Q: How does an antibody grip a surface where flexible, positively charged lysines and arginines lie among leucines and tyrosines? Covering greasy side chains is favorable, but taking water away from charges is costly. That is the problem at this site on a DUF5329 domain-containing protein from Pseudomonadota.

The target is: MKRLALVVLWFAASALAGPAPPPVVAREVAQLFTALEQSGCDFQRNGSWHTAAEASAHLRRKYDYLLKKGLVTSSERFIQLAASRSSLSGQPYHVRCGDAAPVESSTWFGRRLVEIRARAGALAH

The starting antibody Fv is: VH: QVQLVQSGAEVKKPGASVKVSCKASGYTFTGYLMHWVRQAPGQGLEWMGRIEPDEGDTKYAPRLQDRVTMTRDTSTSTVYMELSSLRSEDTAVYYCARDAMSAEGTDIYWGQGTTVTVSS VL: DVVMTQSPLSLPVTLGQPASISCKSSQSLLYIDGNDDLNWFQQRPGQSPRRLIYEASNRDSGVPDRFSGSGSGTDFTLKISRVEAEDVGVYYCMQDLDVPMTFGQGTRLEIK

Predicted starting complex, target first:
């Protein structure tokens, strides 16, 4: 079930009208979504807290829009344009994990990206 | 309030270049795309390209890409469109138009237009 | 390039009567998000264009509800339920799925 969904998403993404992101960016963004979905954290947008799964669905809709516009030129741009703040309110998103104080979503995703890149570099060596 | 104010009308000879400016105000300049669209007299609309003004990334219509350059100056919130090797068929009104980078912020605003006349 | 074909190109309408404009694209405008990347613009005499409809059927902010868009895939329609004097102008469909973005030829709406 989960493996088939990943295969379907890959083919759907490669069938996009407009330019696809660089392959490294596509992989890193997919890993950022996985990190969110597996985090067990809550995600705040527009004054309300959402589960990681709800947050992931919201950010995937934003990601698809950015892909259509050719704006996902780096994983940092994805974080900045999709995962950092509400387009409507301009307010930052927040992530809360367990009893820890909430952090800005941009900070949370930025740290995950560092971890993702560190793992990728370790495997290359 | 969102405003896009374009530079004034220009008269050019064939083979020259023109650079049209579009100064933005009333919003975060780097948060929105800027398109250029032209309209020859009595004709329809032609998309020329767009610039993403934060990083300066551009996309151009393929039939113009050899002659068009779009740039921006973030310190003055201004986008520029330069068209080189002008021909009489480049005579048109040139518009800048602001477009959203998000489905949630969809409003489009247009500049007043700049008439460029190419005549021998 | 995606070719956008409008009909009719000239549309004389009696004030207060409905108007309908067709737009056909040379390929499907349906995107993976389930939305069609089809827009309708109005250009009044001597003015800059104004978007009326995005994603085939969504009215832009401040657009009167007498304007409606419909269709999917390759066939789209703009309807004006009751034409008013201020509706005189040229109407363009436009696709923003593929680069270059392309417009239809325009439909000139006039009051007869």
């Amino acid at each position: 079930m989960k493996r088939l969904a990943l295969v379907v998403l890959w083919f759907a993404a490669s069938a996009l009208a407009g330019p696809a992101p660089p392959p490294v960016v596509a992989r890193e963004v997919a890993q950022l979504f996985t990190a969110l979905e597996q985090s067990g954290c809550d995600f705040q947008r527009n004054g309300s807290w959402h589960t990681a799964a709800e947050a992931s669905a919201h950010l995937r809709r934003k990601y698809d829009y950015l892909l259509k516009k050719g704006l996902v030129t780096s994983s940092e741009r994805f974080i900045q344009l999709a995962a950092s703040r509400s387009s409507l309110s301009g307010q930052p998103y927040h992530v809360r994990c367990g009893d820890a104080a909430p952090v800005e979503s941009s900070t949370w995703f930025g740290r995950r990206l560092v971890e993702i890149r560190a793992r990728a570099g370790a495997l290359a060596h | 309030q969102v405003q896009l104010v374009q530079s004034g009308a220009e008269v050019k000879k064939p083979g020259a270049s023109v650079k049209v400016s579009c100064k933005a105000s009333g919003y975060t300049f780097t948060g929105y795309l800027m398109h250029w669209v032209r309209q020859a007299p009595g004709q329809g609309l032609e998309w020329m390209g767009r610039i993403e003004p934060d990083e300066g990334d551009t996309k151009y219509a393929p039939r113009l890409q050899d002659r068009v350059t779009m740039t921006r100056d973030t310190s003055t919130s201004t986008v520029y469109m330069e068209l080189s090797s002008l021909r009489s068929e480049d005579t048109a009104v040139y518009y800048c138009a602001r477009d959203a980078m998000s489905a949630e912020g969809t409003d489009i605003y247009w500049g007043q237009g700049t008439t460029v006349t190419v005549s021998s | 390039d995606v070719v956008m074909t409008q009909s009719p190109l000239s549309l004389p309408v009696t004030l207060g009567q409905p108007a309908s404009i067709s737009c056909k694209s040379s390929q499907s405008l349906l995107y993976i998000d389930g939305n069609d990347d089809l827009n309708w613009f109005q250009q009044r005499p001597g003015q800059s264009p104004r978007r009326l409809i995005y994603e085939a059927s969504n009215r832009d902010s401040g657009v009167p509800d007498r304007f409606s868009g419909s269709g999917s895939g390759t066939d789209f329609t703009l309807k004006i339920s009751r034409v008013e004097a201020e509706d005189v102008g040229v109407y363009y469909c436009m696709q923003d799925l593929d680069v270059p973005m392309t417009f239809g030829q325009g439909t000139r709406l006039e009051i007869k």

A: Every structure here is modeled, so each effect on binding is a prediction, not a measurement. H: and L: mark the heavy and light chains, each numbered sequentially; unprefixed residues belong to the target.

Initially, H:Glu52, H:Asp54 and H:Glu55 in CDR-H2 form salt bridges with Arg77. CDR-H3 reaches Tyr65, Lys69 and the loop around Ser87, while CDR-L1 holds Lys68. Each trial is compared with the best design so far, the reference.

Q: What does the substitution H:D54N do?

A: Computed binding holds level. The neutral amide gives up the Arg77 salt bridge, and H:Glu55 loses its own too. H:Asp57 pairs with the arginine instead, which may compensate. The starting design remains the reference.

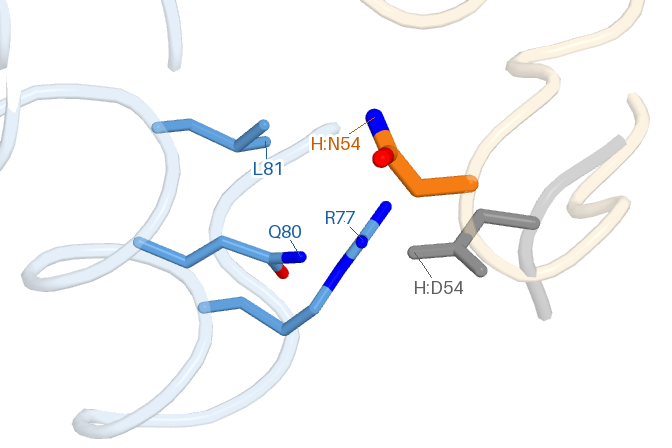
H:D54N near Arg77, Gln80 and Leu81, with the old side chain gray, the new one orange and target residues blue. Here and below, any dashes link polar atoms that lie close in one sampled model; some don't hold up in repeat predictions, and the text doesn't count them.

Q: And H:L33N with H:S102G?

A: Computed binding hardly changes, so neither is kept. H:Asn33 in CDR-H1 hydrogen-bonds to the Lys69 backbone where leucine offered packing, and H:Gly102 trades a Ser87 hydrogen bond for one from its backbone to Tyr65. The antibody shifts, and Arg77 loses two acidic partners but gains hydrogen bonds from H:Thr30, apparently an even exchange.

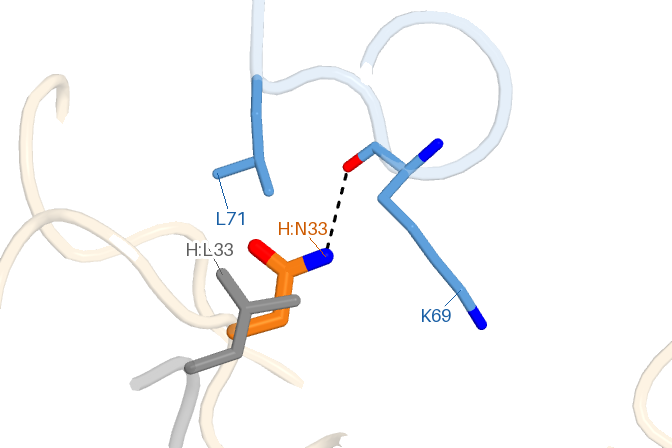
H:L33N beside Lys69 and Leu71.

Q: What about L:Y31F plus L:M101L?

A: The pair leaves computed binding about where it was, and the reference stands. Without the hydroxyl, L:Phe31 loses hydrogen bonds to the Asp64 and Lys68 backbones, but it rests against both residues, Pro19 and Leu67. That packing may offset the loss. Neither L:Met101 nor its replacement keeps contact with the target.

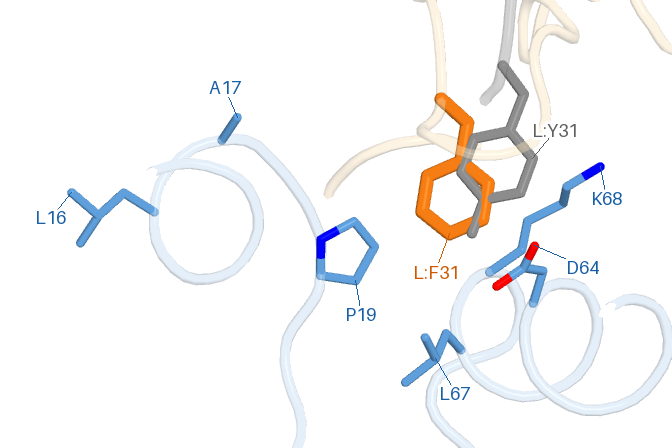
L:Y31F among Pro19, Asp64, Leu67 and Lys68.

Q: What happens with two glycines, H:A103G and L:D37G?

A: Computed binding stays roughly the same, and neither carries forward. H:Gly103 only grazes Tyr65, which alanine covered, and L:Gly37 gives up the Lys68 salt bridge. New heavy-chain packing against Ser87, Leu81 and Lys62 may make up the difference.

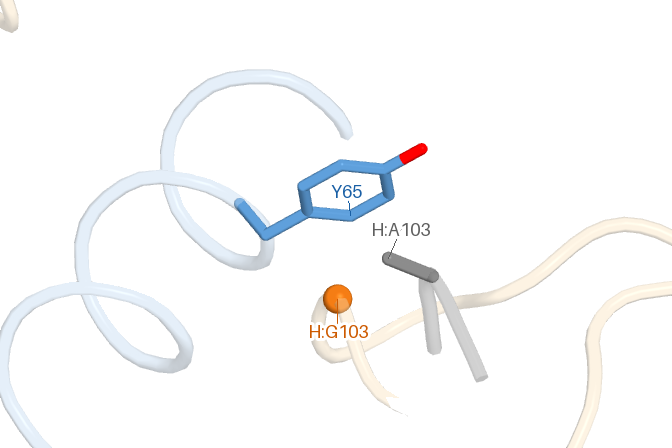
H:A103G next to Tyr65.

Q: How does L:Y31N compare?

A: Computed binding goes down, so tyrosine stays. No reliable placement emerges, leaving the new contacts unknown. Since phenylalanine is tolerated alongside L:M101L, a ring lying against Lys68 plausibly matters more than a polar group.

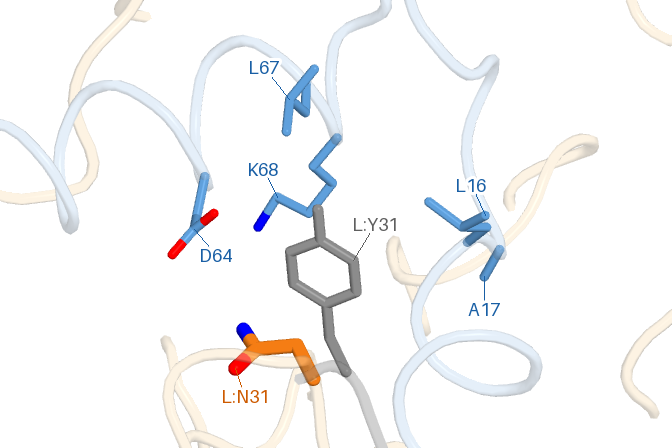
L:Y31N with Asp64, Leu67 and Lys68.

Q: What follows from H:L33Q and H:A103M?

A: Computed binding goes down sharply, and both are discarded. The original residues lie against Lys69 and Tyr65, respectively, but the variant cannot be placed with confidence. Methionine may crowd the space that alanine fills, though the two effects cannot be separated.

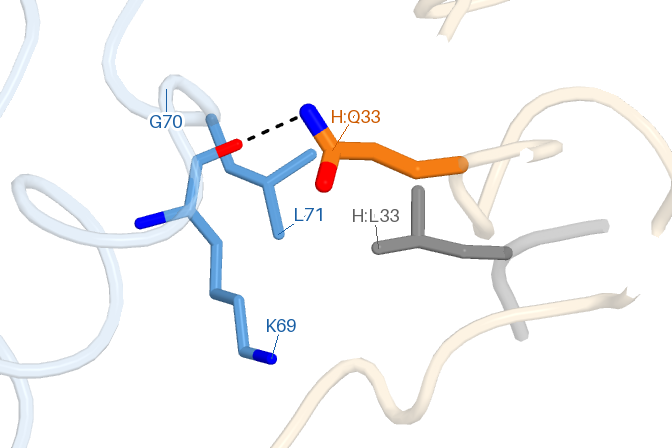
H:L33Q near Lys69, Gly70 and Leu71.

Q: And L:D33G on its own?

A: It sends computed binding down and is dropped. The aspartate only brushes Lys68, yet with glycine there, nearby L:Tyr31 loses its hydrogen bond to the Lys68 backbone. The added flexibility may loosen CDR-L1.

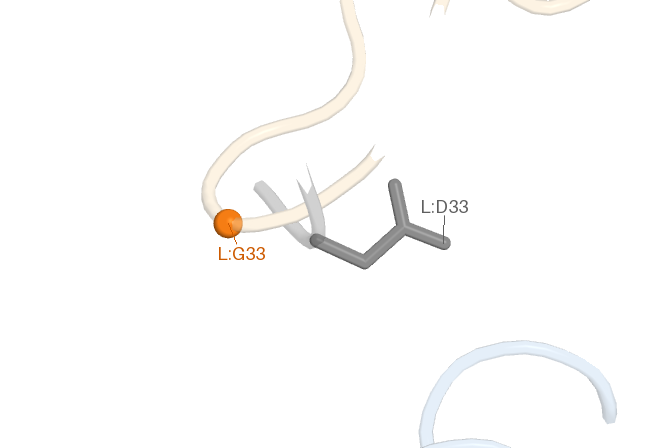
L:D33G, with the old binder overlaid on the new pose and no target residue close enough to draw.

Q: What about H:S102H with L:D33K?

A: Computed binding goes down, leaving the reference unchanged. Histidine replaces a small hydrogen-bonding partner of Ser87, and lysine introduces a positive charge at a position near Lys68. Crowding or repulsion is possible, but there is no dependable structure to show either.

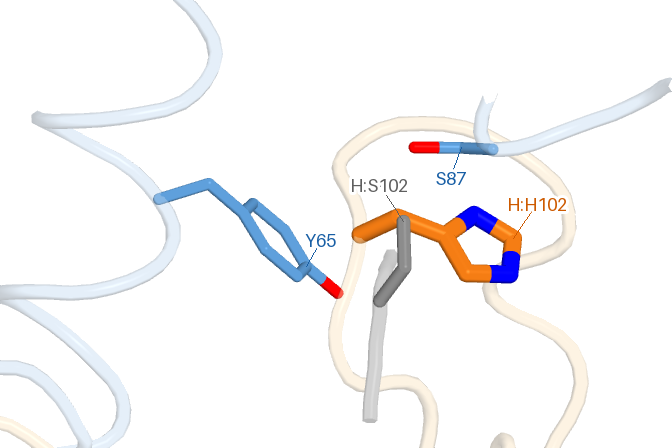
H:S102H with Tyr65 and Ser87.

Q: Suppose H:E55D accompanies L:Y31F?

A: Computed binding goes far down, and the pair is set aside. The new contacts are uncertain. Given the earlier tolerance of L:Y31F, suspicion falls on shortening H:Glu55, which both lies along Arg77 and pairs with its charge, but this trial does not isolate it.

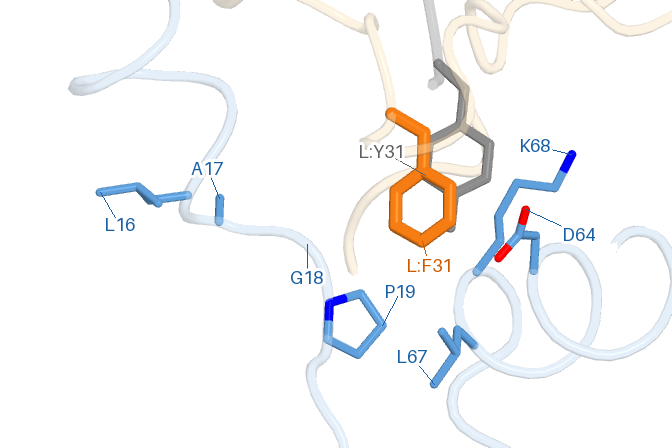
L:Y31F near Pro19, Asp64, Leu67 and Lys68.

Q: What do L:D37S and L:D98Q do?

A: Computed binding goes up, and this design becomes the reference. L:Ser37 hydrogen-bonds to Lys68 in place of the old salt bridge, while L:Asp96 takes over the charge pairing. In CDR-L3, position 98 merely swaps a glancing contact with Ala17 and Gly18 for one with Leu16. Shedding two acids while keeping Lys68 paired may lower the cost of removing water, though neither substitution can be credited alone.

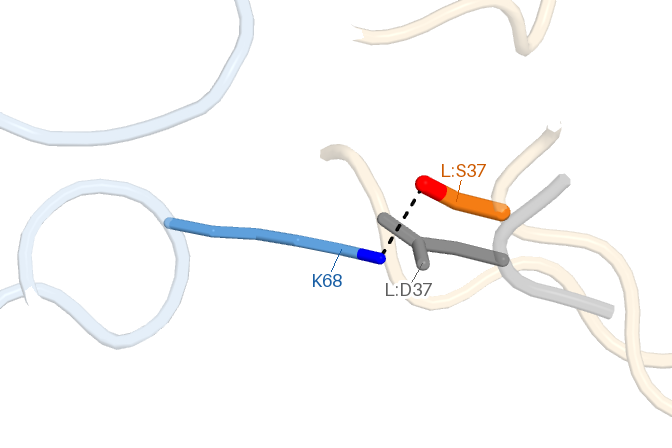
L:D37S beside Lys68.

Q: How about two tyrosines, H:D54Y and L:I32Y?

A: Together they take computed binding down, so neither stays. H:Tyr54 leaves Arg77 for Gln80, while L:Tyr32 keeps isoleucine's contact with Asp64, adds a hydrogen bond to it and reaches Leu67. Those gains seem not to repay the lost salt bridges from H:Asp54 to Arg77 and L:Asp96 to Lys68, or CDR-H3's lost hydrogen bonds to Ser87.

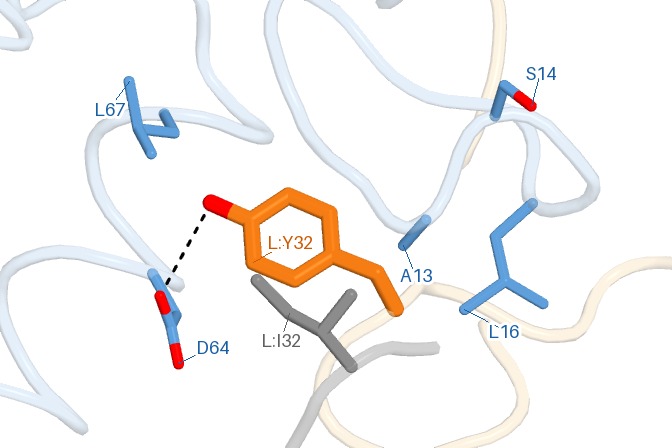
L:I32Y near Leu16, Asp64 and Leu67.

Q: And two phenylalanines, H:L33F and H:E52F?

A: With these, computed binding goes up, and both join the reference. H:Phe33 keeps the Lys69 contact and adds Leu71. H:Phe52 gives up an Arg77 salt bridge but covers Leu81 as well as Leu71. The antibody shifts, bringing H:Tyr32 onto Ser87 as some CDR-H3 contacts break. Covering the two leucines with rings probably outweighs those losses and the closeness of positively charged H:Arg50 to Lys69.

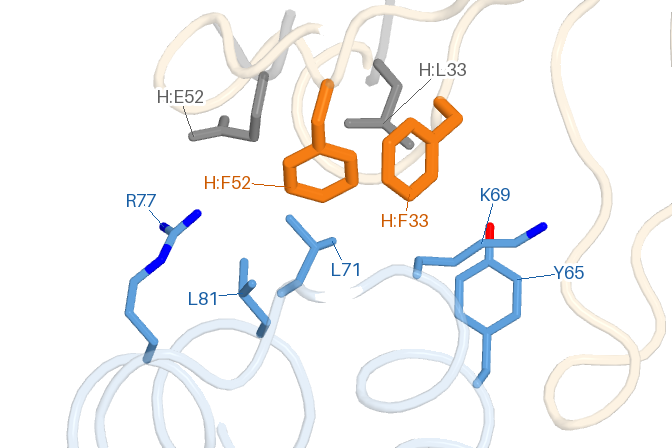
H:E52F and H:L33F among Tyr65, Lys69, Leu71, Arg77 and Leu81.

Q: What comes of H:D57Y with H:E104S?

A: Computed binding goes down steeply, so both acids stay. H:Tyr57 loses the Arg77 salt bridge and only skims Leu71. H:Ser104 no longer holds the target, whereas glutamate pairs with Lys62 and hydrogen-bonds to Tyr93 and the Ser87 backbone. Removing two charged anchors at once is the likely cause.

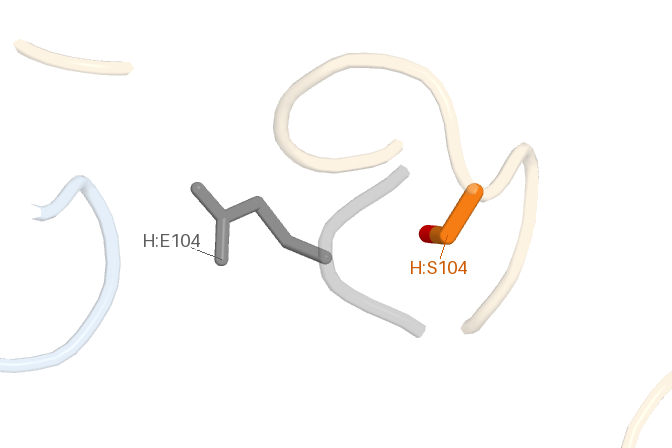
H:E104S, with the old binder overlaid on the new pose and no target residue near enough to show.

Q: What about H:A100F plus L:L30W?

A: The pair drives computed binding far down and is not kept. H:Phe100 reaches Leu88, where alanine only grazed Tyr65, and light-chain position 30 makes no lasting contact either way. H:Glu104 loses its Lys62 salt bridge, suggesting that the added bulk rearranges CDR-H3.

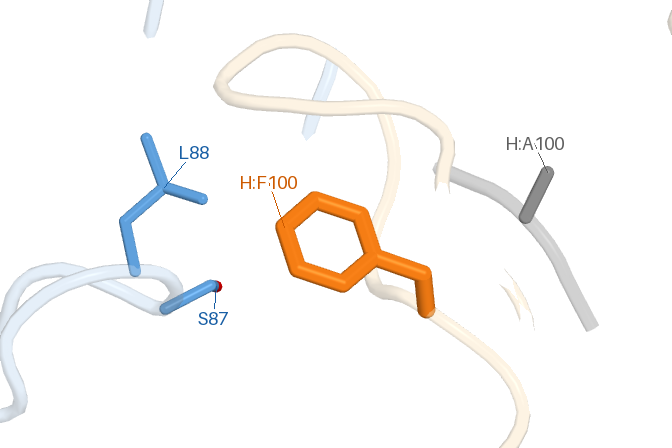
H:A100F beside Ser87 and Leu88.

Q: What does H:E55D do alone?

A: Computed binding goes down by a wide margin, and glutamate stays. Aspartate still forms the Arg77 salt bridge but, one carbon shorter, no longer lies along the arginine. Farther away, H:Glu104 loses its hydrogen bond to the Ser87 backbone. The shorter reach may pull the interface out of register, though these contacts hardly explain so large an effect.

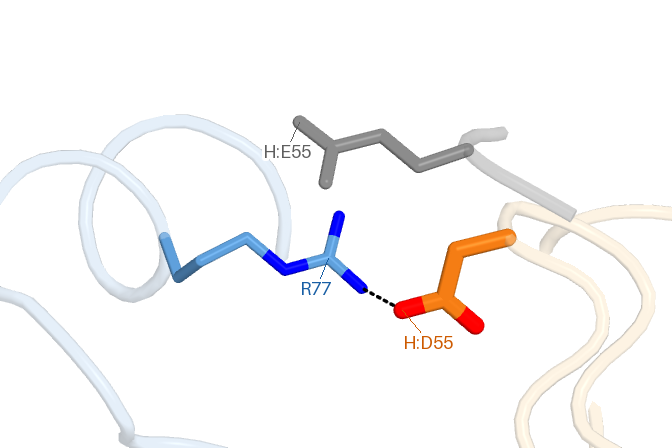
H:E55D next to Arg77.

Q: And H:A103S with L:S37N?

A: Computed binding goes down, and the reference stands. Local contacts offer little explanation: H:Ser103 still meets Arg61 and Lys62, and L:Asn37 still hydrogen-bonds to Lys68, with added packing. The cost may lie elsewhere, as H:Glu104 and L:Tyr31 lose hydrogen bonds to the backbones of Ser87 and Asp64, respectively.

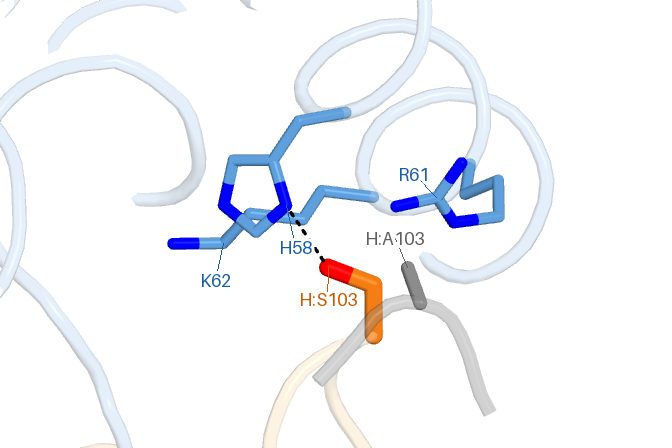
H:A103S near His58, Arg61 and Lys62.

Q: What does H:T28I do?

A: It brings computed binding up and enters the reference. This CDR-H1 threonine scarcely reaches Gly90, whereas isoleucine settles against it. Glycine leaves the loop's backbone accessible, and a larger nonpolar side chain plausibly covers it better, even though H:Met101 loses contact with Lys62.

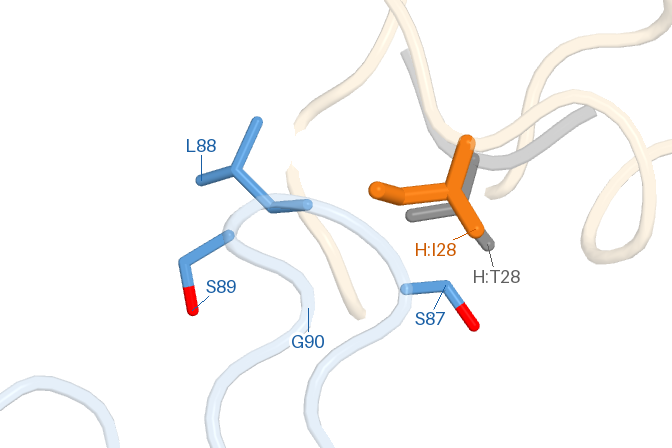
H:T28I by Ser87, Leu88, Ser89 and Gly90.

Q: Which design is best overall?

A: The one combining H:T28I, H:L33F, H:E52F, L:D37S and L:D98Q. Its computed binding is far above that of the start, and its interface is predicted with confidence.

Its sequence is: VH: QVQLVQSGAEVKKPGASVKVSCKASGYIFTGYFMHWVRQAPGQGLEWMGRIFPDEGDTKYAPRLQDRVTMTRDTSTSTVYMELSSLRSEDTAVYYCARDAMSAEGTDIYWGQGTTVTVSS VL: DVVMTQSPLSLPVTLGQPASISCKSSQSLLYIDGNDSLNWFQQRPGQSPRRLIYEASNRDSGVPDRFSGSGSGTDFTLKISRVEAEDVGVYYCMQDLQVPMTFGQGTRLEIK

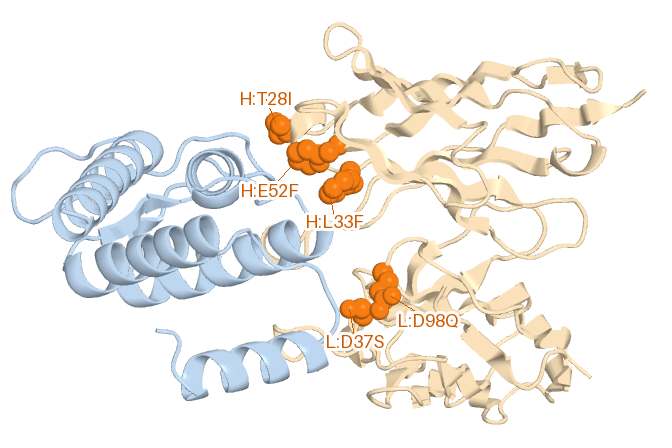
The whole final complex, with the target pale blue, the binder pale orange and side chains that differ from the start as orange spheres.

Q: So what does this target want from a binder?

A: The predictions favor nonpolar packing flanked by well-placed acids. Aromatic H:Phe33 and H:Phe52, tested only together, cover the patch formed by Tyr65, Lys69, Leu71 and Leu81, and H:Ile28 covers Gly90. H:Asp54, H:Glu55 and H:Asp57 surround Arg77, with glutamate's length preferred at 55, while H:Glu104 ties into Lys62 and the Ser87 loop. Lys68 is best served by a ring at L:Tyr31, a small hydrogen-bonding partner at L:Ser37 and a charge at L:Asp96.

They disfavor shortening H:Glu55, replacing L:Tyr31 with asparagine or putting glycine in place of L:Asp33. Bulkier residues at heavy-chain positions 100, 102 and 103, and tyrosines in place of H:Asp54 or H:Asp57, also look risky, although that evidence comes only from paired substitutions.